The target is cytidine deaminase.

Target sequence: MDKQELIKLAFEAREHSYSPYSGFCVGAALLTSGGKVYQGCNVENASYGAAICAERNAAMKAVYDGERRFEAIAICGYPRGGRPEDAGFAYPCGICRQFLREFCDPKQMKVYVARTPDDVLEATLEDMMPHSFGPEDLIGDVPGV

Starting minibinder: SSERVKEYKKAVAYLKEEGKSLERIGLVAYYFMPGMSEGEIEESFLFLPKLFKPKETYEIMQYMQFFHANN

Co-folded model of the target and the binder:
Amino acid sequence: MDKQELIKLAFEAREHSYSPYSGFCVGAALLTSGGKVYQGCNVENASYGAAICAERNAAMKAVYDGERRFEAIAICGYPRGGRPEDAGFAYPCGICRQFLREFCDPKQMKVYVARTPDDVLEATLEDMMPHSFGPEDLIGDVPGV
Amino acid sequence: SSERVKEYKKAVAYLKEEGKSLERIGLVAYYFMPGMSEGEIEESFLFLPKLFKPKETYEIMQYMQFFHANN
Repeated sequence: MDKQELIKLAFEAREHSYSPYSGFCVGAALLTSGGKVYQGCNVENASYGAAICAERNAAMKAVYDGERRFEAIAICGYPRGGRPEDAGFAYPCGICRQFLREFCDPKQMKVYVARTPDDVLEATLEDMMPHSFGPEDLIGDVPGV
Repeated sequence: SSERVKEYKKAVAYLKEEGKSLERIGLVAYYFMPGMSEGEIEESFLFLPKLFKPKETYEIMQYMQFFHANN
């Protein structure tokens, strides 16, 4: 999957956002090691503990399909009815970073935070979560993962 | 609005005026939510965009969810 195509899919996904409280619409596109792509959008809730970010929305679909290893994710966000060039970078939150960590090697998983299609911060998940807590911290090295 | 919602609004506005971080505002907002009805919580969330830009409101709400998940 081309980096630019994954970013395009994140912008497409953003159009499905449910953000009546903030008005900030976030989209994500997740690439798995199986070569599949899953789109997600943020889904806000008045009971704030029930809100689901775009990254987790995409990741949950992937896990439901049986995908267990993530290679890259593109993320974008800007206000409903606004322009992306007028917004800053929509970095993933700590909950979403930890959720993604469960299913990857953080030194290899790419995170593309696209302010616009042409203004993209590229990092690994490790760069965003140095010394992250993962499944190997609870179970040790898991054969076959 | 209930007295709890009125106190919430005053606290959030004060913290914004004092230039406190969005994280600190999220922590205080989180503190107010126990004791509110669902309607009061909704009113409190709809208040945030009156003071904050969309991205700031989004971030405050993300911090609230983070504090909820870790307490």

All structures and binding outcomes described here are computed predictions, not measurements.

The first mutant pairs Phe45→Lys with Tyr58→Asn, and the predicted effect on affinity is severely detrimental. In the starting binder, Phe45 on helix 3 rests against the target's Tyr21, Ala46 and Tyr48, while Tyr58 on helix 4 covers the target's Phe24 and Val26. The mutant has no reliable bound structure. Polar side chains probably suit these greasy patches poorly, though the blame can't be divided. The starting sequence remains the working design.

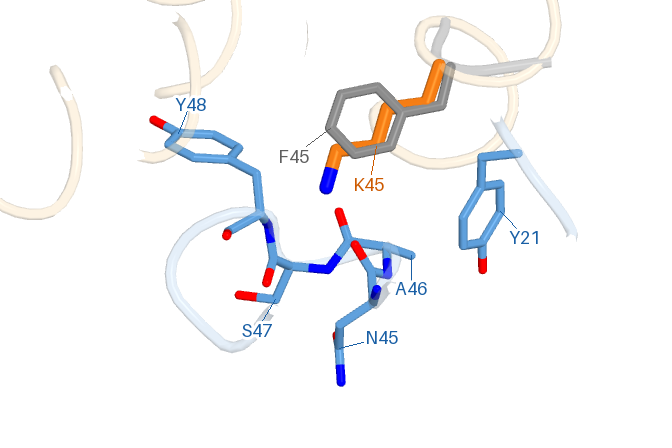
Phe45→Lys, overlaid on the earlier pose near target Tyr21, Ala46 and Tyr48, with the old side chain gray, the new one orange and target residues blue. Here and below, any dashes link polar atoms that lie close in one sampled model; the discussion ignores those that don't recur across predictions.

Swap in Glu42→Asp and Phe66→Gly, and the binder is expected to bind much like the working design. Before and after, position 42 on helix 3 only grazes the target's Tyr21 and Ala46, and position 66 on helix 4 only brushes its Ile95. There seems to be little to lose by shortening them. Neither mutation is kept.

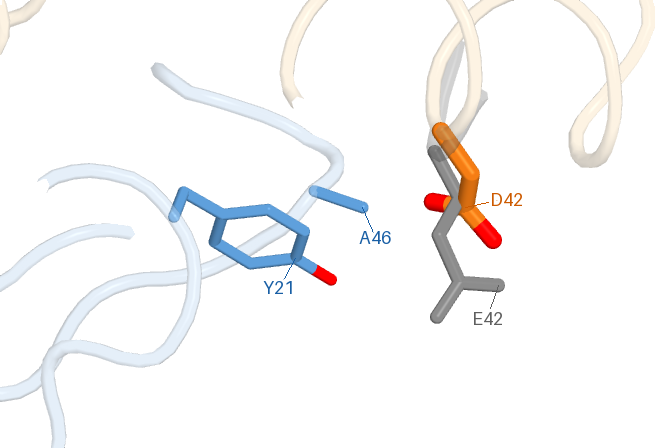
Glu42→Asp beside target Tyr21 and Ala46.

The binder is altered by Met61→Arg, and its predicted grip loosens. Met61, on helix 4, lies against the target's Tyr21, whereas the arginine mutant can't be placed with confidence. A likely reason is the cost of burying a charge where a flexible, nonpolar chain sat. Met61 stays.

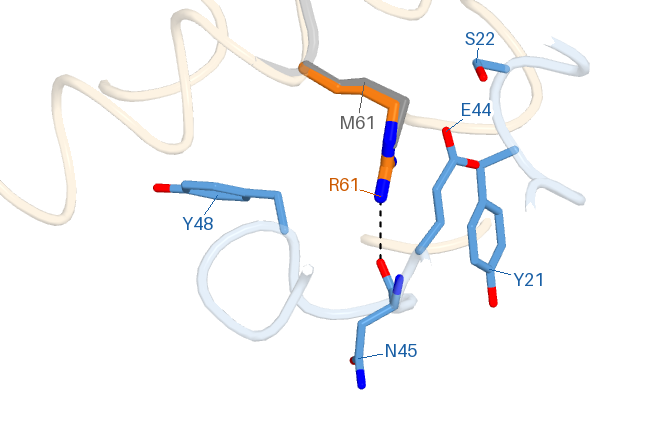
Met61→Arg among target Tyr21, Glu44 and Tyr48.

For Phe45→Asp with Leu46→Pro, the computed effect on affinity is detrimental. Both original helix 3 residues touch the target's Tyr21, and no dependable complex emerges without them. Aspartate brings charge to an aromatic surface and proline can distort a helix, so either could be responsible. The pair is dropped.

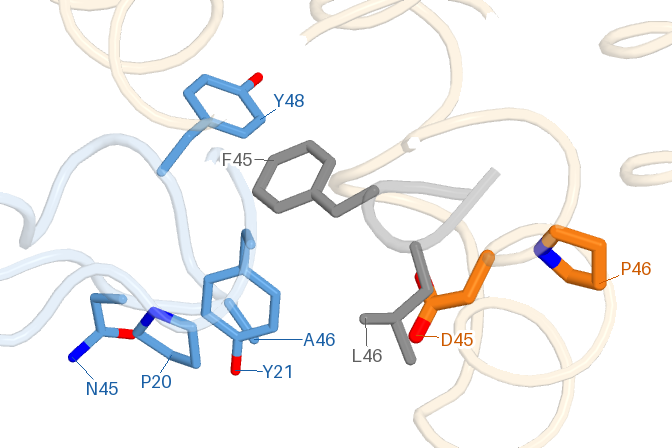
Phe45→Asp and Leu46→Pro, overlaid on the earlier pose near target Pro20, Tyr21, Ala46 and Tyr48.

Put in Phe45→Glu and Tyr58→His, and the result is a weaker predicted binder. The original rings meet the target around its Tyr21 and Phe24, respectively, but where their replacements sit is uncertain. Losing hydrophobic surface is again a plausible cause, with neither mutation isolated. The working design is unchanged.

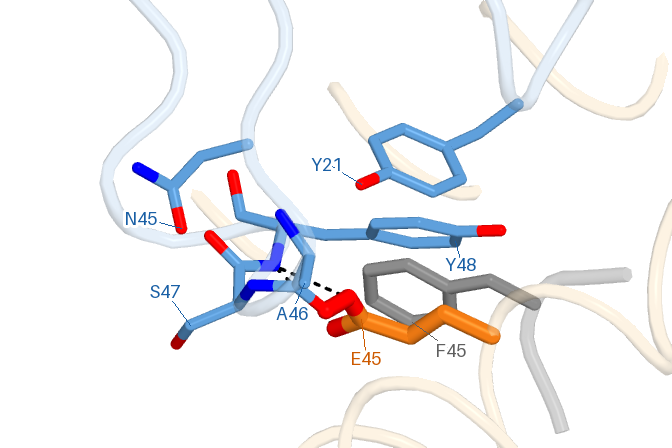
Phe45→Glu with target Tyr21, Ala46 and Tyr48.

Changing the binder by Phe45→Leu tightens its modelled hold. Leucine still nestles against the target's Tyr21 and Ala46, although it no longer reaches Tyr48. The position evidently doesn't need a ring, and a smaller hydrophobic side chain may settle more comfortably against these target loops. This mutant becomes the working design.

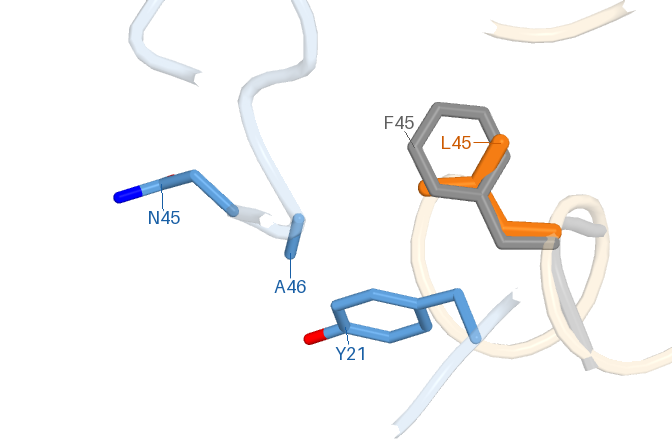
Phe45→Leu near target Tyr21, Asn45 and Ala46, with the old binder overlaid on the new pose.

The expected effect of Pro54→Met on affinity is strongly detrimental. Pro54, on helix 4, fits against the target's strand residues Phe24 and Pro79, and with methionine there is no convincing bound arrangement. Proline's compact, rigid ring may supply a shape that a long side chain can't match. Pro54 is retained.

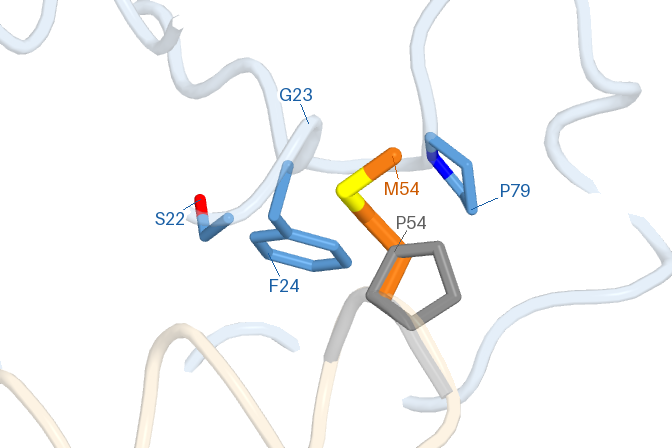
Pro54→Met, overlaid on the earlier pose beside target Phe24 and Pro79.

Swap in Tyr58→Met and the binder ends up far weaker in the prediction. Tyrosine lies across the target's Phe24 and Val26, while the methionine mutant's placement is unresolved. Since this mutation comes alone, it suggests that greasiness isn't enough here, and that the ring, its hydroxyl or both matter. Tyr58 stays.

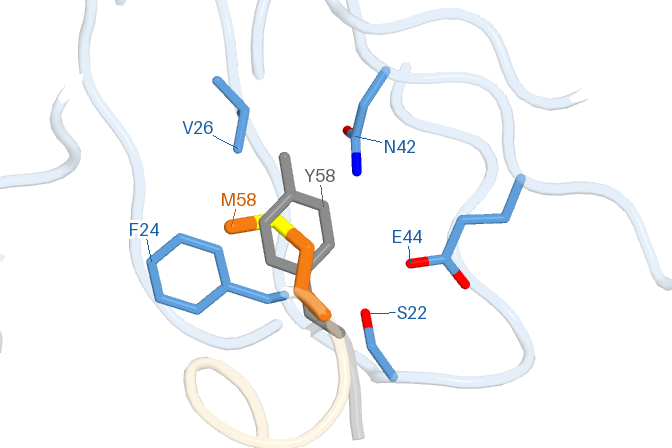
Tyr58→Met with target Phe24, Val26, Asn42 and Glu44.

The binder is altered by Phe66→Leu, leaving its predicted grip about as it was. Leucine makes real contact with the target's Ile95, which phenylalanine only skimmed, but the binder's Gln62 loses touch with the target's Cys93. The gain and loss may cancel, or position 66 may simply matter little, as the glycine mutant suggested. Leucine isn't carried forward here.

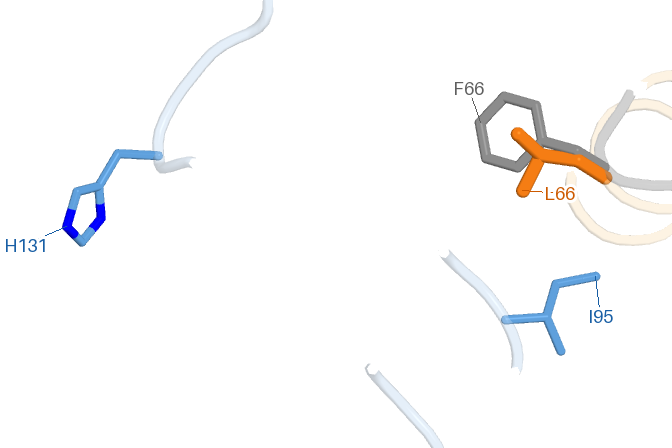
Phe66→Leu near target Ile95 and His131.

For Lys55→Gln, the predicted effect on affinity is beneficial. Lys55, on helix 4, leans on the target's Phe24 and hydrogen-bonds to the backbone of its Phe89. Glutamine preserves those interactions and adds packing and a backbone hydrogen bond at the target's Gly88, although the binder's Gln65 stops packing against target Ala51. An amide can both donate and accept hydrogen bonds, which probably suits this loop's exposed backbone. Gln55 joins the working design.

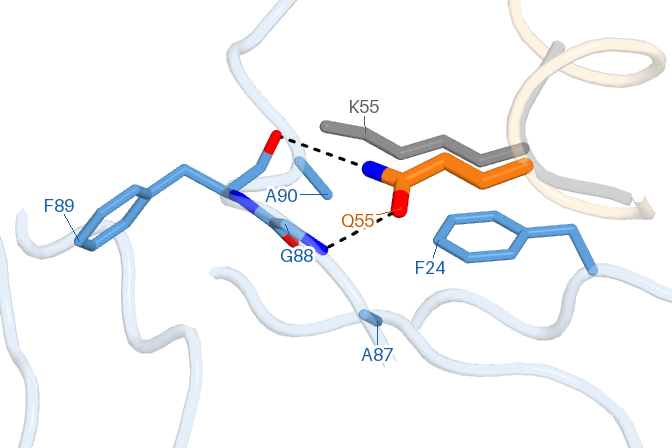
Lys55→Gln with target Phe24, Gly88 and Phe89.

Introduce Gln65→Met and the binder is predicted to bind about as well as the working design. Gln65, on helix 4, hydrogen-bonds to the target's backbone at Gly49 and Ala51 and touches its Ile95. Methionine gives up those bonds but presses against both Ala51 and Ile95, so nonpolar contact may make up the difference. The working design keeps glutamine.

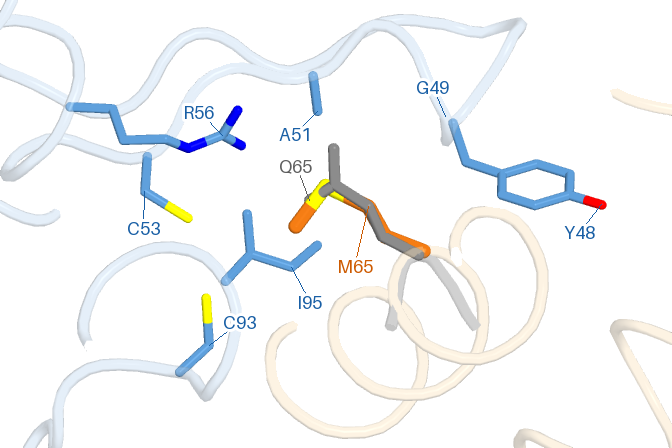
Gln65→Met among target Gly49, Ala51 and Ile95.

Altering the binder with Tyr30→Val and Tyr58→Phe loosens its computed grip sharply. Tyr30, on helix 2, ordinarily meets the target's Tyr48, and Tyr58 meets its Phe24 and Val26. No trustworthy complex is available for comparison. Valine may be too short at position 30, or the missing hydroxyl may matter at 58, so this mutant doesn't settle whether phenylalanine alone would do. Both tyrosines stay.

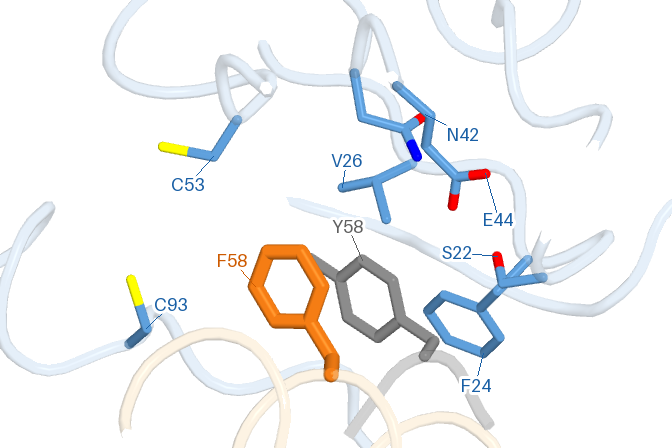
Tyr58→Phe with target Phe24, Val26, Asn42 and Glu44.

The modelled effect of Tyr63→Phe plus Gln65→His on affinity is detrimental. Tyr63, on helix 4, sits against the target's Phe133 and hydrogen-bonds to its backbone, while phenylalanine makes no lasting contact. His65 touches the target's Gly49 and Ile95 but lacks glutamine's backbone bonds. Methionine shed those bonds at no apparent cost, which points toward the lost Tyr63 interactions or an awkward fit for histidine. Neither mutation is adopted.

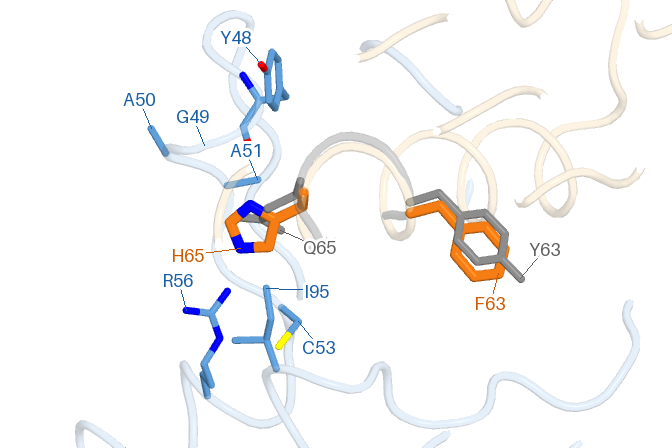
Gln65→His and Tyr63→Phe, shown with target Gly49, Ala51 and Ile95.

Swap in Ile41→Met and Pro54→Ile, and predicted binding ends up far weaker. Ile41, on helix 3, only skirts the target's Ala46 and Tyr48, whereas Pro54 is seated on its Phe24 and Pro79. The mutant finds no clear way to dock. Losing proline is the likelier cause, given the earlier result at position 54, but Met41 can't be cleared. The pair is discarded.

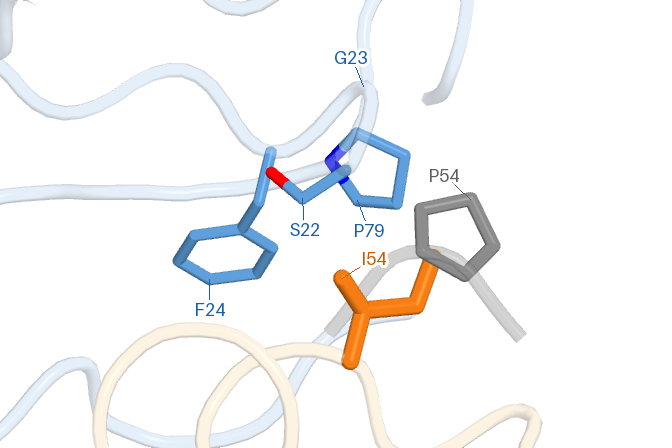
Pro54→Ile beside target Phe24 and Pro79.

The binder is altered by Gln62→Phe, and its expected hold becomes much looser. Gln62, on helix 4, lies against the target's Cys93, and the phenylalanine mutant can't be positioned reliably. A bulky ring may crowd a spot that accommodates a slimmer, polar side chain. Gln62 remains.

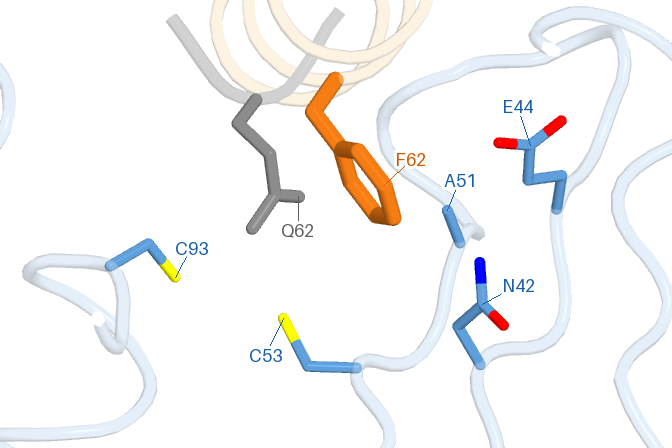
Gln62→Phe, overlaid on the earlier pose near target Glu44, Cys53 and Cys93.

Together, Tyr31→Glu and Ile41→Leu have a beneficial effect on predicted affinity. Where isoleucine only brushed the target's Ala46 and Tyr48, leucine settles against its Ser47, perhaps because branching farther from the backbone fits this loop better. Position 31, on helix 2, makes no persistent target contact in either form. Leucine offers the more visible explanation, but glutamate could help indirectly, and neither is tested alone. Both enter the working design.

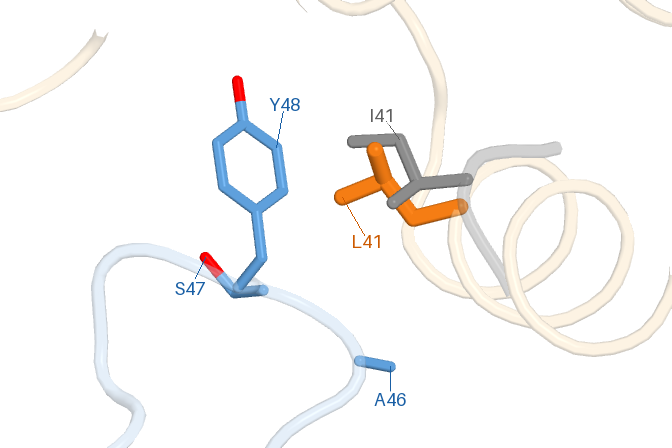
Ile41→Leu with target Ala46, Ser47 and Tyr48.

Put in Tyr14→Glu and the binder is expected to bind much as the working design does. Neither side chain at this helix 1 position engages the target steadily, which probably explains why such a large chemical change makes so little difference. It isn't kept.

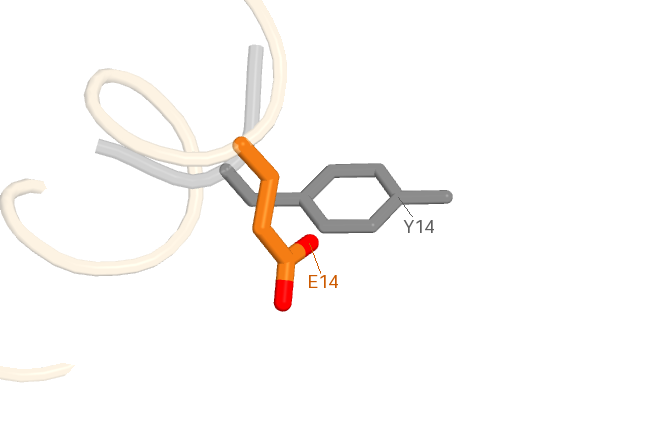
Tyr14→Glu, with no target residue close enough to be drawn.

The best design overall carries Tyr31→Glu, Ile41→Leu, Phe45→Leu and Lys55→Gln. It is predicted to bind far better than the starting sequence, with a confidently modelled interface.

Final sequence: SSERVKEYKKAVAYLKEEGKSLERIGLVAYEFMPGMSEGELEESLLFLPKLFKPQETYEIMQYMQFFHANN

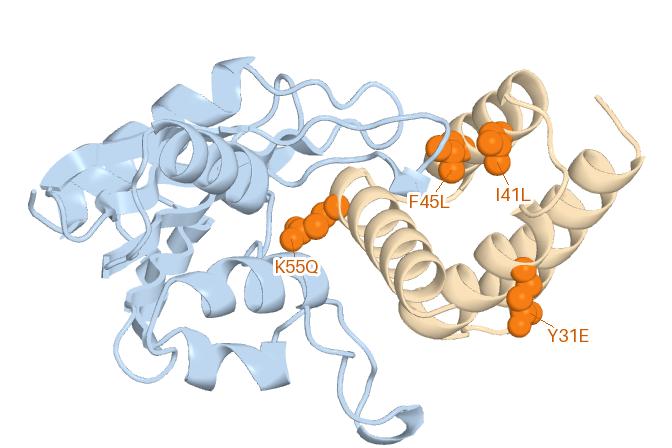
The whole final complex, with the target pale blue, the binder pale orange and the side chains that differ from the start as orange spheres.

The predictions favor a binder whose helix 4 carries most of the interface. Against the target's strands, that means a compact proline at 54 for Phe24 and Pro79, and a tyrosine at 58 for Phe24 and Val26. Glutamine is preferred to lysine at 55, where it bonds to the target's backbone at Gly88 and Phe89. Nonpolar Met61 suits the target's Tyr21, while Gln62 and Tyr63 both meet its Phe133 in the final complex. Position 65 accepts either glutamine's hydrogen bonding or methionine's packing near the target's Ala51 and Ile95.

On helix 3, the favored design presents leucines at 41, 45 and 46 to the target loops bearing Tyr21, Ala46 and Ser47, with the clearest evidence at 45 and with Leu41 tested only alongside Glu31. The binder's Tyr30, Met33, Met64 and His68 gather around the target's Tyr48, though none is tested on its own. Binder positions 14, 42 and 66 tolerate the changes tried.

For predicted affinity, the clearest things to avoid are replacing the binder's Pro54 or Tyr58, putting a bulky ring at 62 and putting arginine at 61. Charge at 45, proline at 46, valine at 30, phenylalanine at 63 and histidine at 65 also deserve caution, although each appears only in combination with another mutation.